User: The target is Piso0_000032 protein from Pichia sorbitophila: MEPHTDISKDASTDIAALEEERQFIENSRKVYHDIYQKKLTDEETVKRIILVKKGDSIKLRVSRVMETVNQQNMPLLLVAKANAIGKLITIAEISKSRLSESNPPIKLDQYNKIGKQASKNTPYPTTKRPLSGHSSKSVAQKNKKSLLNDLRIEDEKTFKLPVLYIVLTSNESHLSVENWTHQTPT

The starting minibinder is: MSEEEREERRRKLEELIDKGKKMNILEMAKEMAELGFIPEEDAEFPERIKEEIRRNPGKWVAEVD

This is the structural model for those sequences.
Amino acid sequence: MEPHTDISKDASTDIAALEEERQFIENSRKVYHDIYQKKLTDEETVKRIILVKKGDSIKLRVSRVMETVNQQNMPLLLVAKANAIGKLITIAEISKSRLSESNPPIKLDQYNKIGKQASKNTPYPTTKRPLSGHSSKSVAQKNKKSLLNDLRIEDEKTFKLPVLYIVLTSNESHLSVENWTHQTPT
Amino acid sequence: MSEEEREERRRKLEELIDKGKKMNILEMAKEMAELGFIPEEDAEFPERIKEEIRRNPGKWVAEVD
């Protein structure tokens, strides 16, 4: 078979990952501005957004949620994509529980939305389903479609990753959360 | 990944986003796992943590990660 790693490909992969992270951050800021109808500086907005990554400590993120909620009466936005989504939900559940047990108790409304983000870093499945029996299709039709795909612009060969957005707030003033699901405090 | 798989994944994600408008957070996680966007373990862990919090408030939360 063939070894493929060029040094330039490794550098190109790093740049693409940085650009995707930058876009993830910028998309999250846009979401915050869409849901909270008051003018804020960029510095104020960043303090109200917590990005959760797979490697993050749950304990540290919970502490930051609790600190942030106690500081100001503005919504808090939590965001995670793809394989970090479960950790985000866990952080949110633990944080809500701890705040409801504080003195005085803080009960939060929660709003959720699923979004998406393009990525060029495909998860190549080592677990390709070797279940036999996968689709069999006409060869002539595939040949024609494959040629058209080769002629397309490279950014059409992206994959979409799910992104989960959670808003936690004790004050619903100035929120615009149309099409978000809502969970009242328990 | 073939072009057909990529298109199917895009279509499933659009379905998930649309269905998610009527789901709570644990239902969203379960549906994501069923559609292959996250591992099933990642959807199951938050549900287990929520149940343990209900059964052992305070103590169980202090021992997380």

Where do they meet?

Reply: The binder's first helix lies against target Ile114, Lys116 and Pro162. Its second reaches Ile85, Ile89 and Asn112, and its third follows the target helix bearing Thr90, Glu93 and Ile94. All structures here are computed, and every judgment of binding comes from a prediction rather than a measurement.

User: How does Glu14Thr/Lys50Pro fare?

Reply: Binder Glu14 forms a salt bridge with target Lys116, and binder Lys50 rests against Glu93. The modelled interface deteriorates. Neither new residue holds a steady contact, and the binder shifts. Losing the charge pair may matter, as may putting proline in a helix.

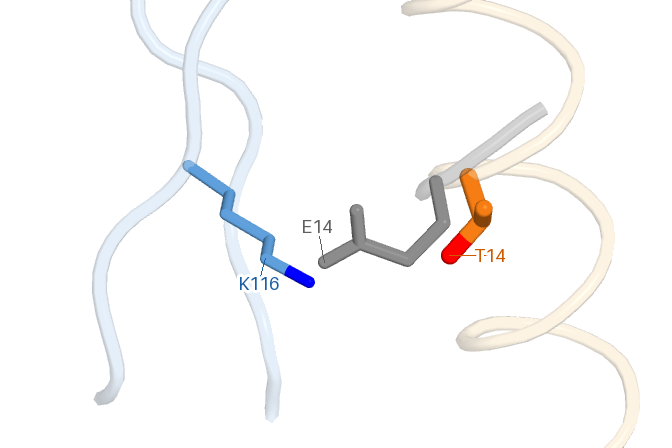
Glu14Thr beside target Lys116, with the old side chain gray, the new one orange and target residues blue. Here and below, any dashes link polar atoms that lie close in one sampled model; the text follows the consensus of the predictions, so the two can differ.

User: And Phe37Tyr/Phe45Met?

Reply: Binder Phe37, in a loop, touches target Pro162, while third-helix Phe45 touches Thr90. The calculation strongly disfavors the pair. Tyr37 adds contacts with target Pro123 and Tyr124, but Met45 only grazes Thr90. The lost ring may outweigh those gains.

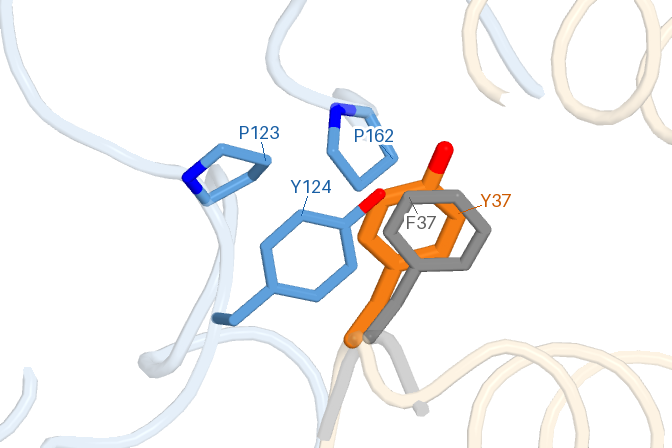
Phe37Tyr with target Pro123, Tyr124 and Pro162.

User: What about Asn24Thr/Met32Leu/Asp65Glu?

Reply: Binder Asn24 touches target Gln183, Met32 covers Ile85 and Ile114, and terminal Asp65 hydrogen-bonds to the Ile58 backbone. This variant is much less likely to bind, by the model. Leu32 keeps both partners and adds Pro162, but Thr24 and Glu65 scarcely reach the target. Binder Met28 also leaves Ile114, so disturbed second-helix packing may contribute.

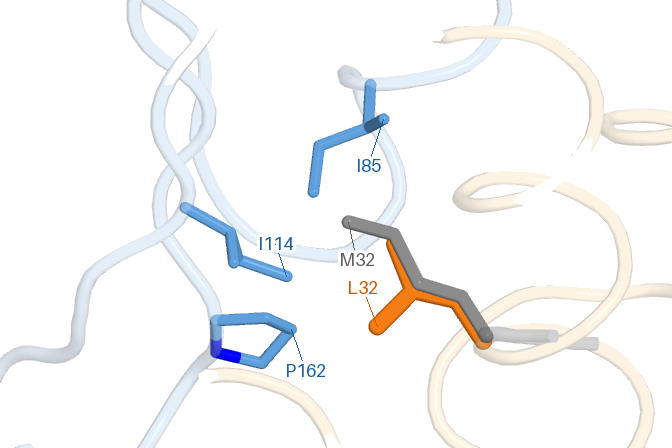
Met32Leu with target Ile85, Ile114 and Pro162.

User: What does Met28Arg/Pro46Thr/Lys50Tyr do?

Reply: Binder Met28 sits against target Asn112, Ile114 and Thr181, Pro46 against Gly86 and Ile89, and Lys50 against Glu93. The modelled interface deteriorates sharply, leaving no reliable placement. Burying arginine's charge beside Ile114 is a plausible cause, though not isolated.

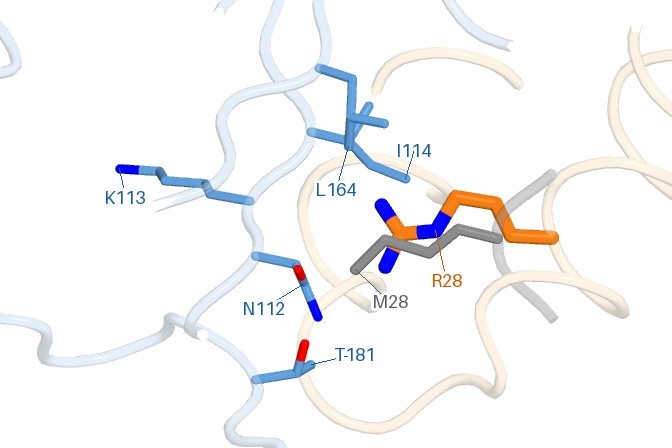
Met28Arg, laid onto the earlier pose, near target Asn112, Ile114 and Thr181.

User: How about Lys50Glu/Ile53Val?

Reply: On the binder's third helix, Lys50 meets target Glu93, and Ile53 meets Ile94 and Ser97. These replacements are heavily disfavored by the calculation. Glu50 hardly touches Glu93, perhaps repelled by it, and the shorter Val53 retains only Ser97, giving up a hydrophobic partner.

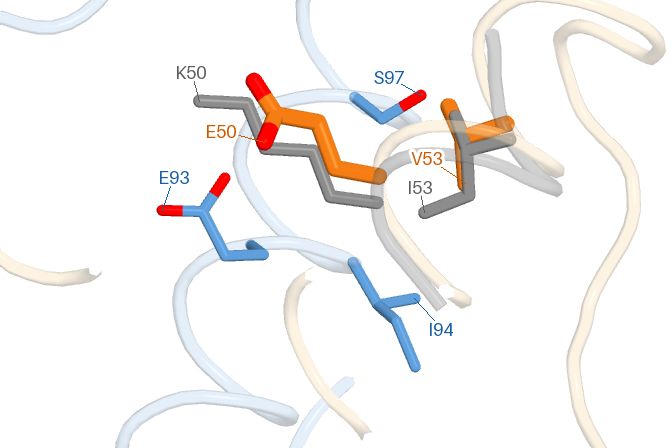
Ile53Val and Lys50Glu with target Glu93, Ile94 and Ser97.

User: And Met1Leu/Leu16Asp/Pro57Met?

Reply: Binder Met1 touches target Phe159, Leu16 lies on Ile114, and Pro57 brushes Glu101. By the model, binding becomes far less likely, and no dependable pose emerges. Asp16 is the chemical suspect, since a carboxylate suits an isoleucine surface poorly.

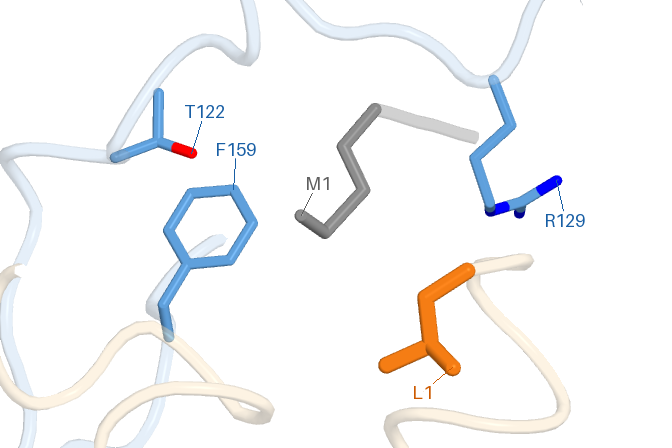
Met1Leu, laid onto the earlier pose, near target Thr122, Arg129 and Phe159.

User: What happens with Glu14Leu/Asp65Ala?

Reply: Binder Glu14 pairs with target Lys116, and Asp65 bonds to the Ile58 backbone. The calculation disfavors this by a wide margin and cannot place the binder confidently. Neither new side chain can make those polar links. Both trials replacing Glu14 fare worse, suggesting its charge matters.

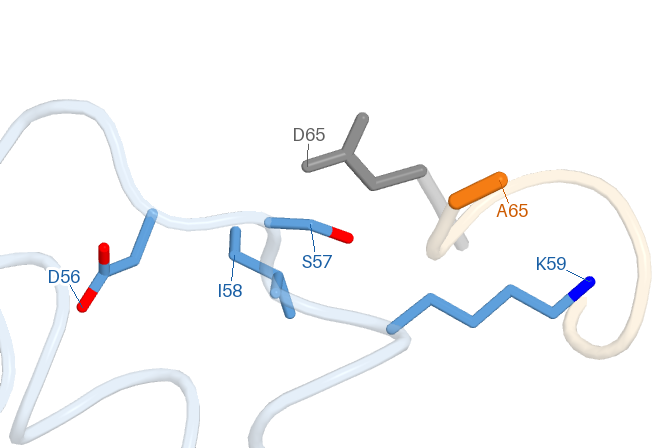
Asp65Ala near target Asp56, Ser57, Ile58 and Lys59.

User: What of Met28Ser/Phe37Leu?

Reply: Binder Met28 contacts target Asn112, Ile114 and Thr181, and Phe37 contacts Pro162. The modelled interface deteriorates badly, with no trustworthy pose. Both replacements shrink hydrophobic side chains, probably leaving gaps.

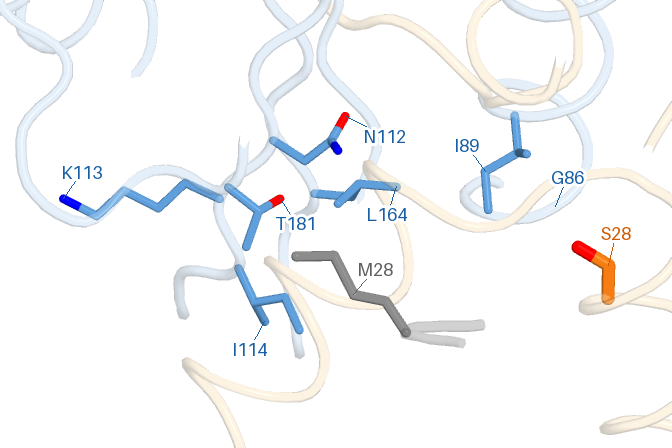
Met28Ser, laid onto the earlier pose, near target Asn112, Ile114 and Thr181.

User: And Arg10Asn/Leu13Gln/Asp42Ser?

Reply: Binder Arg10 hydrogen-bonds to the backbone of target Thr158, Leu13 nestles among Lys116, Lys160 and Pro162, and Asp42 pairs with Lys54. The variant is far less likely to bind, by the model, and its position is uncertain. Polar glutamine may suit the proline ring and lysine carbon chains poorly, but the replacements cannot be separated.

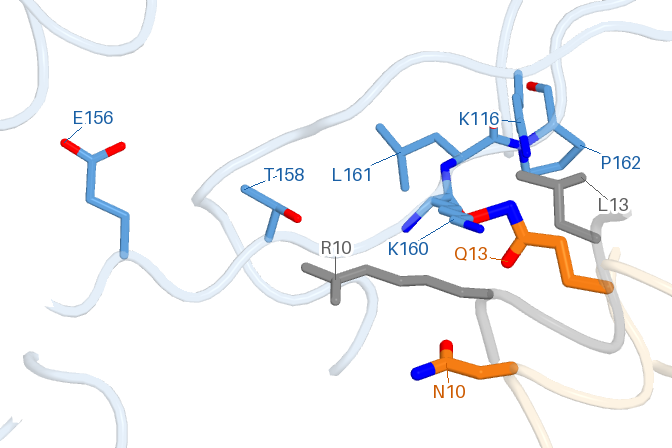
Leu13Gln and Arg10Asn near target Lys116, Thr158, Lys160 and Pro162.

User: How does Pro46Thr/Asp65Gln compare?

Reply: Binder Pro46 touches target Gly86 and Ile89, while Asp65 bonds to the Ile58 backbone. The modelled interface is about as good as before, so the starting design remains the running best. Thr46 keeps both contacts, and Gln65 has no lasting partner. Apparently neither the proline nor that hydrogen bond is essential.

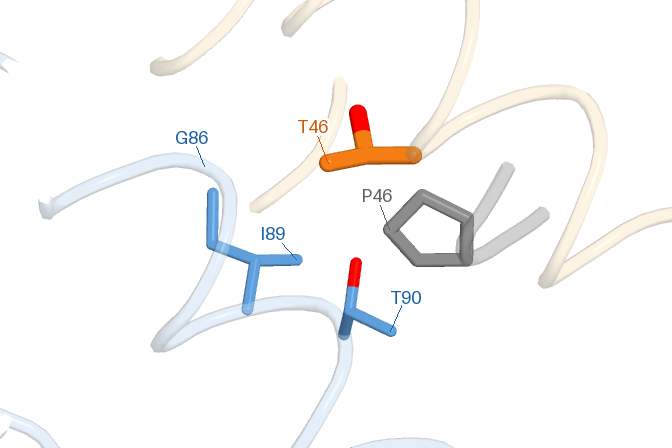
Pro46Thr with target Gly86, Ile89 and Thr90.

User: What about Lys50Tyr/Trp60Glu/Asp65Glu?

Reply: Binder Lys50 touches target Glu93, loop residue Trp60 has no steady contact, and Asp65 bonds to the Ile58 backbone. The calculation favors this variant, which becomes the running best. Glu60 forms a salt bridge with target Arg98, Glu65 hydrogen-bonds to Ser57, and Tyr50 only skims Glu93. The new charge pair may help, particularly as the other two replacements also appear in disfavored variants.

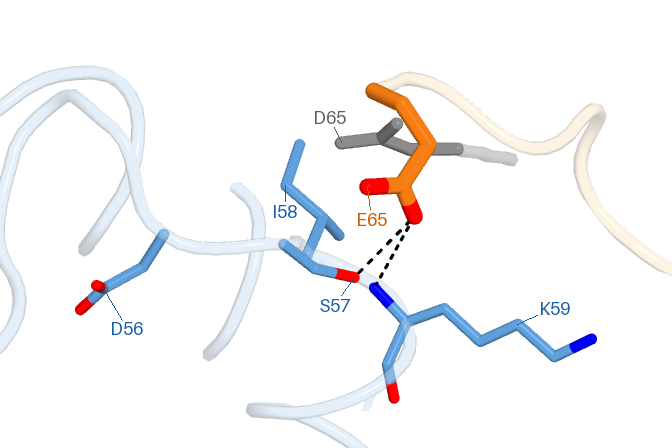
Asp65Glu with target Asp56, Ser57, Ile58 and Lys59.

User: From there, what does Arg10Glu/Ile25Thr do?

Reply: In the running best, binder Arg10 lies against target Lys160. Ile25, on the second helix, touches Ile89, Asn112, Leu164 and Ile166, and its backbone bonds to Gln183. The modelled interface improves, and both replacements carry forward. Glu10 makes a salt bridge with Lys160, plausibly turning repulsion into attraction. Thr25 loses only Leu164, though its own contribution is unknown.

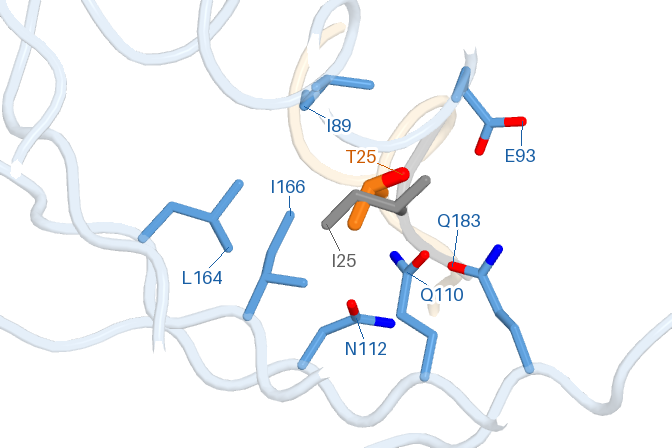
Ile25Thr with target Ile89, Asn112, Leu164, Ile166 and Gln183.

User: And Arg6Gln/Glu65Leu?

Reply: First-helix Arg6 grazes target Lys157 and Thr158, and binder Glu65 now forms a salt bridge with Lys59. Predicted binding is essentially unchanged, and the running best stands. Gln6 hydrogen-bonds to the Thr158 backbone, while Leu65 merely brushes Arg98. The gain and loss may cancel, or both may be minor.

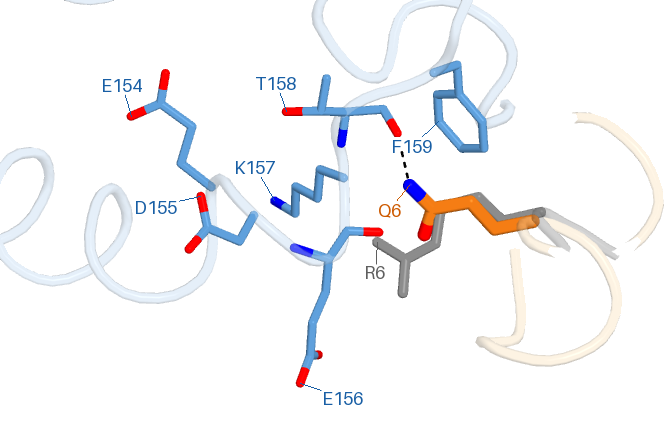
Arg6Gln near target Lys157, Thr158 and Phe159.

User: How does Arg6Tyr/Ile49Tyr/Gly58Tyr fare?

Reply: Binder Arg6 grazes target Lys157 and Thr158, Ile49 lies on Thr90 and Ile94, and the Gly58 backbone bonds to Glu101. The calculation strongly disfavors the set. Tyr6 gains contacts, including Phe159, and Tyr49 additionally reaches Ile58, but Tyr58 loses Glu101. The binder shifts, and its Ile53 leaves Glu93 and Ser97. Extra bulk may unseat the third helix, or the loop may need glycine's flexibility.

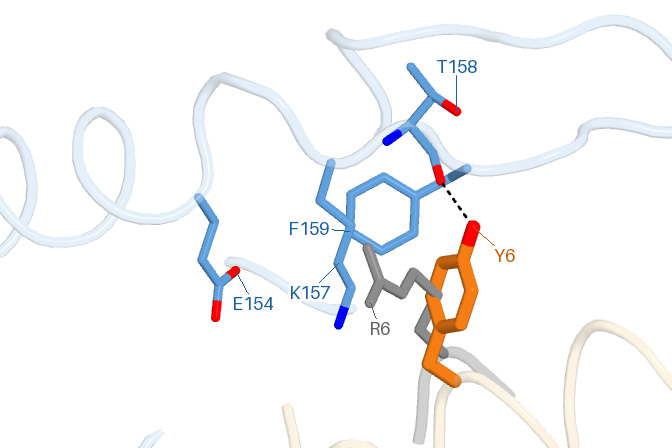
Arg6Tyr with target Glu154, Lys157, Thr158 and Phe159.

User: What about Arg6Gln/Asn24His?

Reply: Binder Arg6 is just within reach of target Lys157 and Thr158, and Asn24 touches Gln183. This variant is less likely to bind, by the model. Gln6 bonds to the Thr158 backbone and touches Phe159, and His24 hydrogen-bonds to Gln183. Those gains do not explain the decline, but losing the salt bridge from binder Glu10 to Lys160 might.

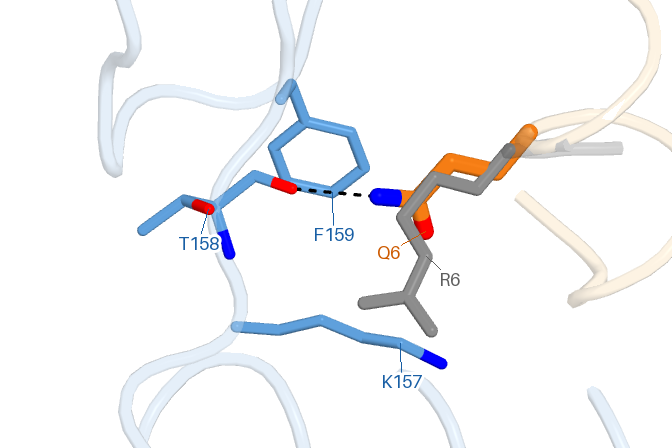
Arg6Gln, with the old binder laid onto the new pose, near target Lys157, Thr158 and Phe159.

User: Which design is best overall?

Reply: The one carrying Arg10Glu/Ile25Thr/Lys50Tyr/Trp60Glu/Asp65Glu, which has a confidently modelled interface and is predicted to be far more likely to bind than the start: MSEEEREERERKLEELIDKGKKMNTLEMAKEMAELGFIPEEDAEFPERIYEEIRRNPGKEVAEVE

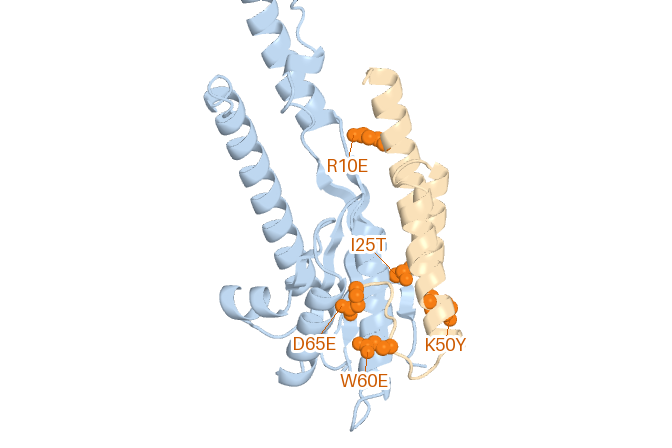
The final complex, target pale blue and binder pale orange, with side chains that differ from the start as orange spheres.

User: What does this target want from a binder?

Reply: The predictions favor a hydrophobic center: binder Leu16, Ile17, Met28 and Met32 on target Ile114, Leu13 and Phe37 on Pro162, and Phe45, Ile49 and Ile53 along Thr90 and Ile94. Beside it, they favor acidic side chains facing lysines, with binder Glu10 at Lys160 and Glu14 at Lys116. Glu60 may help too, although its link to Arg98 does not persist in the final model. Binder positions 25 and 46 accept threonine, and 65 tolerates varied side chains.

The calculations argue against charged or polar residues at binder positions 13, 16 and 28, smaller ones at 45 and 53, and proline or glutamate at 50. Added contacts alone do not ensure a better prediction. Because every trial combines replacements, each preference remains an inference.